# Mutating a nanobody against a MafI family immunity protein

An aspartate sits just past a pair of glutamates in the target, a MafI family immunity protein from Enterobacteriaceae, where a helix gives way to a loop. This acidic stretch, together with a second helix near the end of the chain, was the site addressed by a 118-residue nanobody.

Target sequence, possibly one domain of the protein: MREGIKTFGARFAGRVNAEKLRFAIEYVDFGESGLAFETICDYIVEEDAPISEEEYRLAVEIFNDYGGKWGGFSIEHMKALIVKEGGSAL

Starting nanobody: QVQLVESGGGLVQPGGSLRLSCAASGFTFSTYSFNWYRQVPGQGLEWVTSIGRKGSLFYADSVKGRFTVSRDNPKSTVSLQMNSLKPEDTGVYYCMARTYLRGYIEHWGQGTQVTVSS

The structures and binding effects described here, however plausible, were computed rather than measured. Residues are numbered sequentially along each chain, not by an antibody scheme.

In the starting model, the nanobody's CDR2 lay along the acidic stretch, with R53 forming a salt bridge to target D48 and K54 another to target E46. CDR3 met the helix carrying target H77 and A80, while framework W47 rested on target P50 and V83. Each variant was made from the best design so far, called the current lead, and compared with it.

## S56L

The first mutation replaced S56, a CDR2 serine that hydrogen-bonded to target E47, with leucine. The variant's predicted affinity was far lower than that of the starting design, which remained the current lead.

The model could not place the variant on the target with confidence. Leucine cannot offer a carboxylate a side-chain hydrogen bond, so the likely cause was the exchange of a small polar partner for a bulky hydrocarbon.

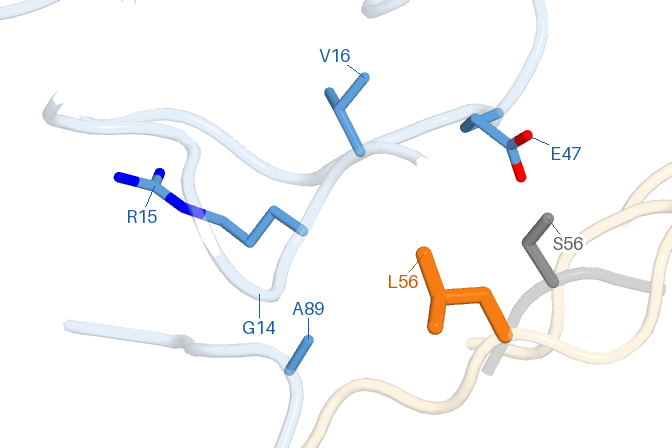
S56L is shown near target R15 and E47, with the old side chain in gray, the new one in orange and the target's residues in blue. Here and below, any dashes link polar atoms that lie close in one sampled model; a bond that most other predictions lack is treated as absent in the text.

## R98N/R102L/Y104V

Three CDR3 positions changed together. R98 had hydrogen-bonded to the backbone of target A80, L81 and I82 and lain against the first two. R102 had no lasting contact with the target, and Y104 rested on A80. The variant was expected to bind far more tightly, and it became the current lead.

N98 kept only the backbone bond to target A80, V104 still touched A80, and L102 made no regular contact. Elsewhere, nanobody S33 gained a hydrogen bond to target D48, and framework L45 gained a backbone-to-backbone bond with target G87 and packing against S88. Smaller side chains may have let the nanobody settle against the target's tail, but no single mutation can be given the credit.

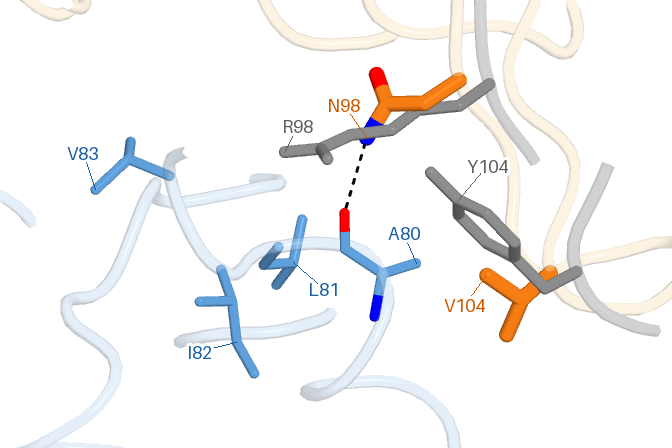
R98N and Y104V are shown with target A80, L81, I82 and V83.

## F58M

F58 of CDR2 lay against target R15 and the run from E47 through P50. Changing it to methionine lowered predicted affinity sharply, and the current lead was kept.

No reliable arrangement of the complex emerged. Methionine is hydrophobic but narrow and flexible, and it probably could not replace the broad, rigid face of a phenyl ring.

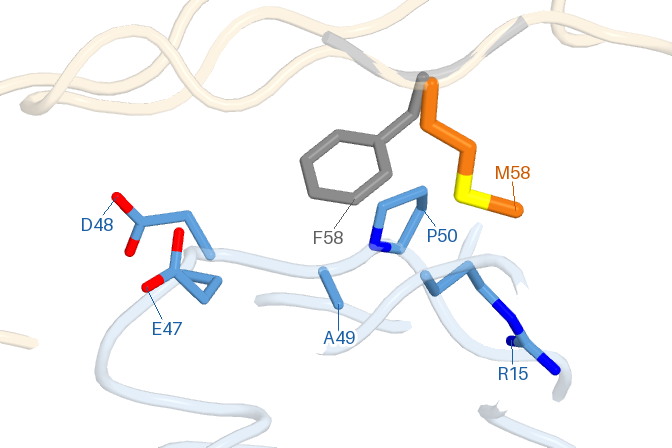
F58M, laid onto the earlier design's pose, is shown with target R15, E47, D48, A49 and P50.

## F58I

Isoleucine was next put in place of the same ring, which spanned target R15 and E47 to P50. Under F58I, computed affinity fell steeply, and the mutation was discarded.

The binding geometry was again uncertain. Isoleucine branches close to the backbone and has less reach than phenylalanine. Hydrophobicity alone appeared insufficient for this patch.

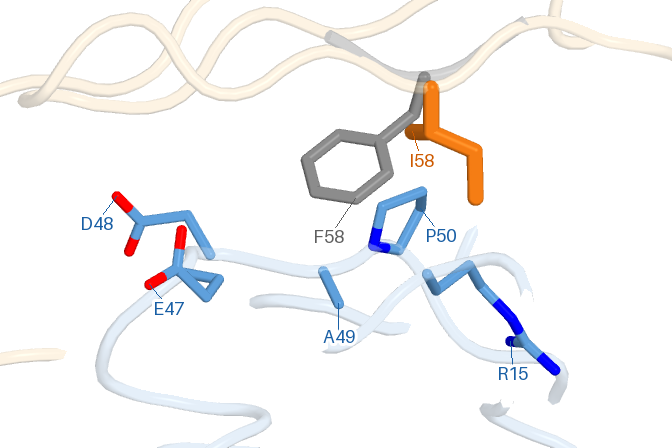
F58I is superimposed on the earlier design's pose beside target R15 and E47 to P50.

## S50A

Nanobody S50, in CDR2, only grazed target P50. Replacing it with alanine was predicted to benefit binding, and the variant became the current lead.

A50 touched the proline just as lightly. Two hydrogen bonds disappeared, one from nanobody S33 to target D48 and one between the backbones of nanobody L45 and target G86, so the contacts did not explain the gain. Removing a hydroxyl beside a nonpolar ring may have made the position less costly to bury.

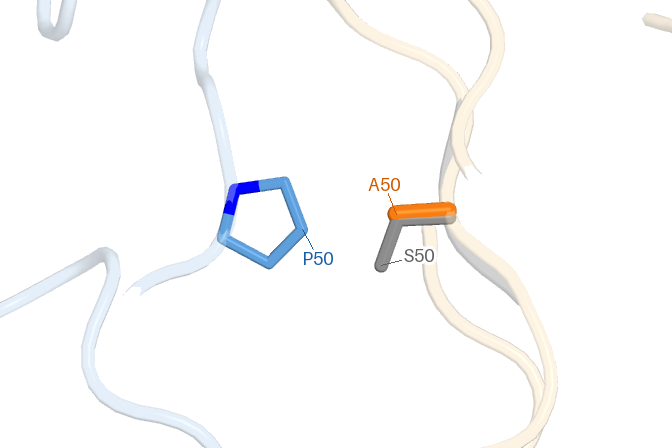
S50A is shown beside target P50.

## S33G/R53G/Y100P

This variant altered all three CDRs. S33 had rested on target D48, and Y100 on target H77. R53 had engaged D48 through packing, a salt bridge and a backbone hydrogen bond, and had also bonded to the backbone of target V45. The predicted result was a large loss of affinity, and the current lead stood.

The nanobody shifted on the target. G33 scarcely reached D48, G53 kept only its backbone bond to D48, and P100 made a backbone bond to H77. Nanobody V104 also lost contact with target A80. Stripping away the salt bridge and much of the packing around D48 was a plausible cause, although the three effects could not be separated.

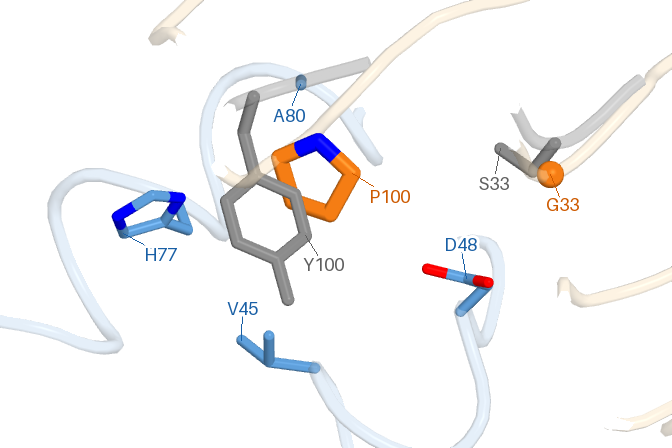
Y100P and S33G are shown with target V45, D48, H77 and A80.

## Y100F

Y100 of CDR3, lying against target H77, was changed to phenylalanine, which removed only its hydroxyl. The variant's modelled affinity was lower than that of the current lead, and it was set aside.

F100 still lay against H77, so the contacts gave no clear explanation. The hydroxyl may have suited the polar surroundings, even though no hydrogen bond from it to the target had been seen.

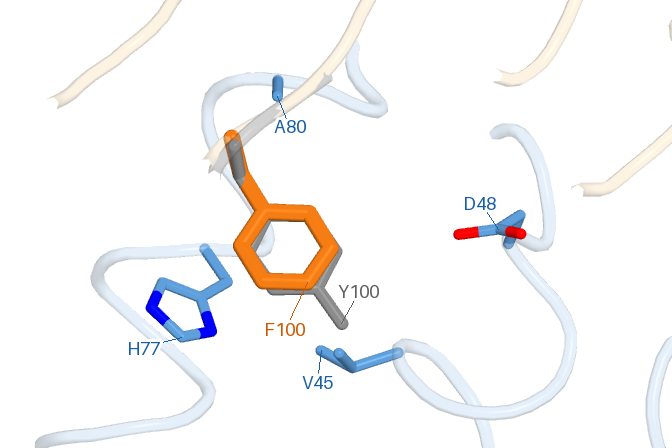
Y100F is shown among target V45, D48, H77 and A80.

## G103Y

G103, in CDR3, had no persistent contact with the target. With tyrosine there, the nanobody was expected to bind more tightly, and this variant took over as the current lead.

Y103 made no persistent contact either, so any benefit was presumably indirect. Glycine allows a backbone unusual freedom, and replacing it may have steadied the loop in a shape suited to binding.

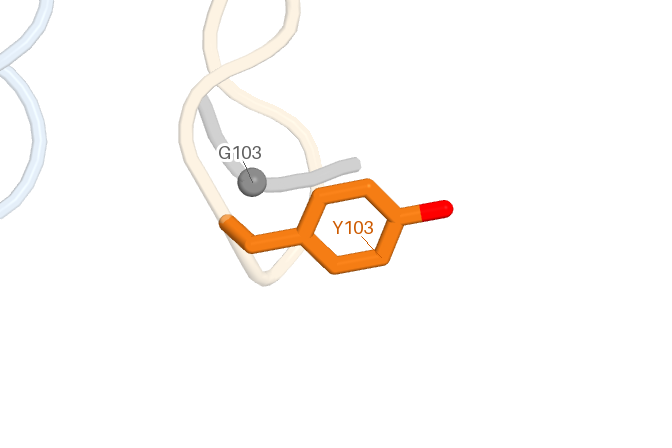
G103Y is shown with no target residue close enough to be drawn.

## Y100T

In the new lead, Y100 lay against both E76 and H77 of the target. Exchanging it for threonine reduced predicted affinity, and the tyrosine was retained.

T100 formed a backbone hydrogen bond to H77 and touched target L81, but the ring's packing on E76 and H77 was gone. Nanobody S56 also stopped packing against target E47. The new contacts apparently did not make up for those lost, and a hydroxyl on a short side chain was no substitute for tyrosine.

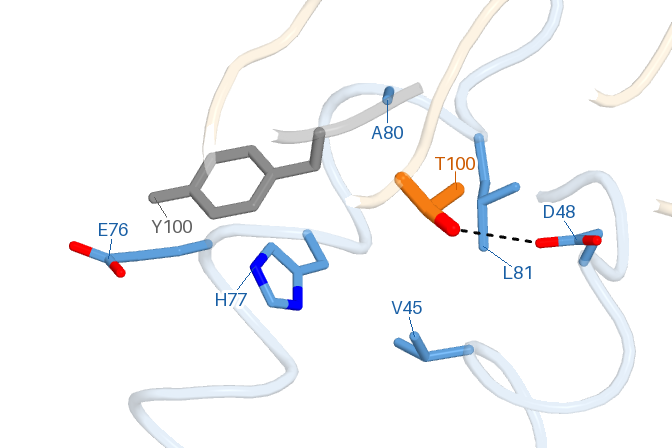
Y100T is shown with target V45, D48, E76, H77, A80 and L81.

## G52L

G52 of CDR2 lightly brushed target E47 and D48. Under G52L, computed affinity dropped a long way, leaving the current lead unchanged.

The variant had no dependable docked position. Glycine probably allowed CDR2 to approach the acidic stretch closely, leaving no room for leucine. A residue with little contact is not necessarily next to empty space.

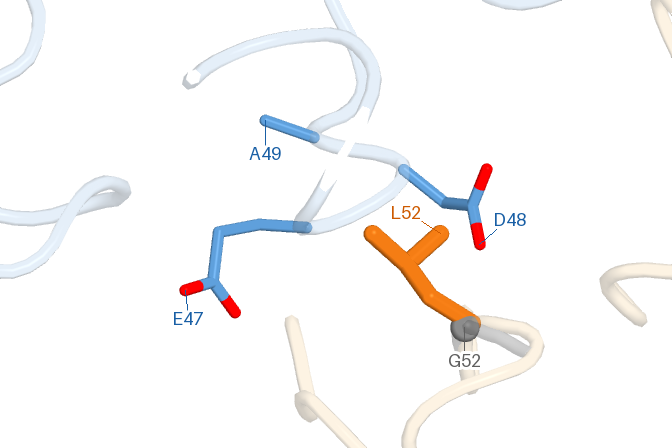
G52L, overlaid on the earlier design's pose, is shown with target E47, D48 and A49.

## S33W

S33 of CDR1 rested against target D48. Substituting tryptophan was predicted to be highly detrimental to binding, and the mutation was not carried forward.

The model settled on no convincing complex. The large indole probably could not fit where serine had, and it may have crowded D48 and the neighboring nanobody residue R53 that engaged it.

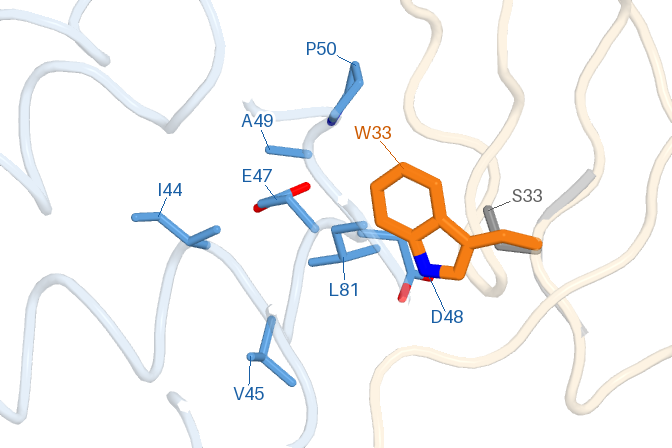
S33W is laid onto the earlier design's pose among target I44, V45, E47, D48, A49, P50 and L81.

## F58M with S50A and G103Y present

Methionine was tried at position 58 in the updated lead, where the phenylalanine still covered target R15 and E47 to P50. The prediction was a large loss of affinity, so F58 stayed.

As before, the complex could not be modelled with confidence. The intervening mutations had apparently not eased the need for the ring.

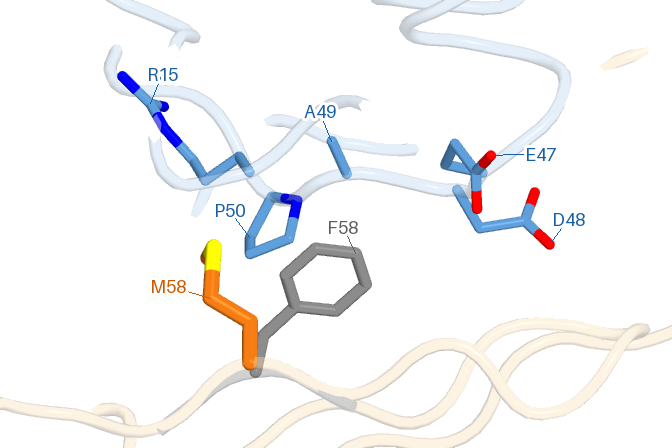
F58M is placed on the earlier design's pose with target R15 and E47 to P50.

## K54R

K54 of CDR2 lay against target E46 and formed a salt bridge with it. With arginine there, predicted affinity was about the same, and the current lead kept its lysine.

R54 reproduced both the packing and the salt bridge. Either long, positively charged side chain seemed able to serve this glutamate.

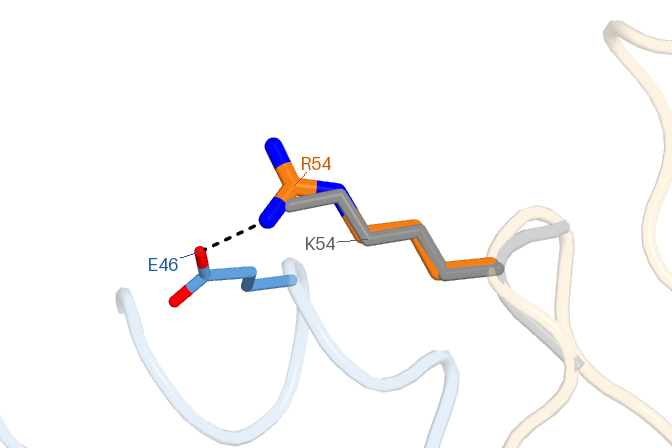
K54R is shown beside target E46.

## F58L

Leucine replaced F58 and its broad contact with target R15 and E47 to P50. The variant was expected to bind much less tightly than the current lead and was dropped.

Its placement on the target was unresolved. Leucine branches at the same carbon as phenylalanine but is neither flat nor as large, which again suggested a need for the aromatic surface.

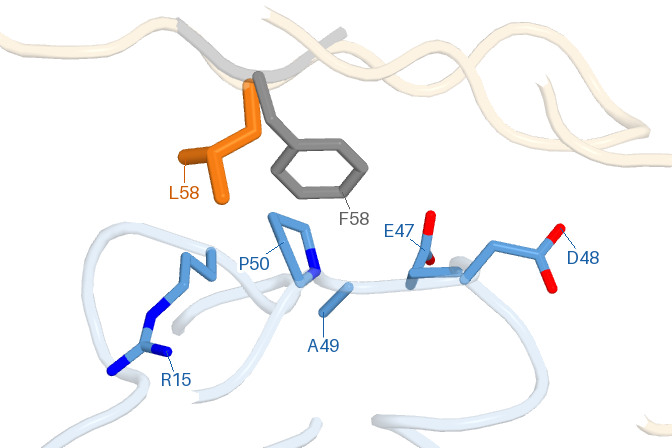
F58L is superimposed on the earlier design's pose near target R15, E47, D48, A49 and P50.

## F58I with S50A and G103Y present

Isoleucine was also tried in this background, replacing the ring that lay over target R15 and E47 to P50. It cut predicted affinity severely, and the current lead was unchanged.

Once more, no trustworthy pose resulted. All three aliphatic replacements had behaved alike, possibly because none could pack against a proline and an arginine as an aromatic ring can.

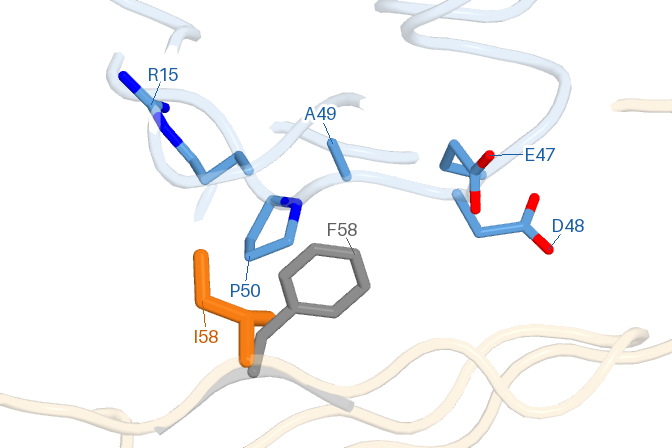
F58I, laid over the earlier design's pose, is shown with target R15 and E47 to P50.

## Y100S

Y100, still against target E76 and H77, was changed to serine. Under Y100S, modelled affinity fell greatly, and the mutation was rejected.

S100 hydrogen-bonded to target D48 through both backbone and side chain, but no longer packed on the helix. Together with the phenylalanine and threonine variants, this suggested that the position benefited from both the ring and the hydroxyl of tyrosine.

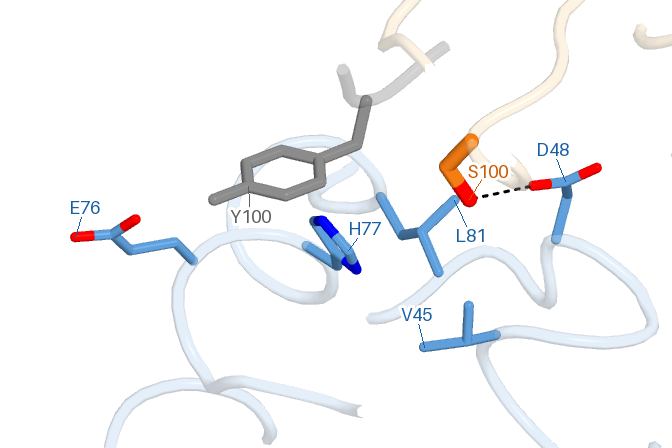
Y100S is shown with target V45, D48, E76, H77 and L81.

## The resulting design

The best design overall carried S50A/R98N/R102L/G103Y/Y104V. It was predicted to bind far better than the starting nanobody, and its interface was modelled with confidence.

Final nanobody: QVQLVESGGGLVQPGGSLRLSCAASGFTFSTYSFNWYRQVPGQGLEWVTAIGRKGSLFYADSVKGRFTVSRDNPKSTVSLQMNSLKPEDTGVYYCMANTYLLYVIEHWGQGTQVTVSS

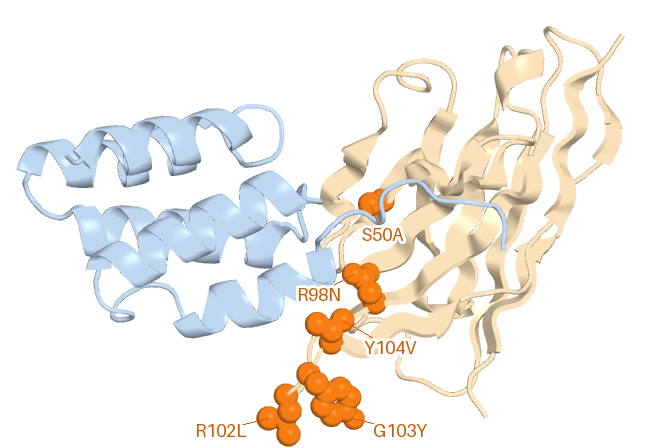
The whole final complex is shown with the target in pale blue, the nanobody in pale orange and the side chains that differ from the start as orange spheres.

## What this target wants from a binder

Along the acidic stretch, the predictions favored phenylalanine at nanobody position 58, over target R15 and E47 to P50, and a small hydrogen-bonding serine at 56 for target E47. Lysine or arginine at 54 suited target E46. R53 supplied the salt bridge to target D48, though it was never mutated alone. Small residues were preferred nearby: serine at 33, alanine at 50 and glycine at 52.

At the second helix, the predictions favored tyrosine at nanobody position 100, against target E76 and H77. They also favored N98 and V104 around target A80, tested only as a set with L102, and tyrosine over glycine at 103, away from direct contact.

The final model extended onto the target's tail through positions that were never varied. Nanobody Y37, E106 and W108 met target K84, with E106 forming a salt bridge. Nanobody W47 lay on target P50 and V83, L45 bonded to the backbone of target G86, and Q39 touched target A89.

The changes to avoid, by these predictions, were bulky hydrophobic residues at 33, 52 and 56, aliphatic substitutes for F58, and any trimming of Y100.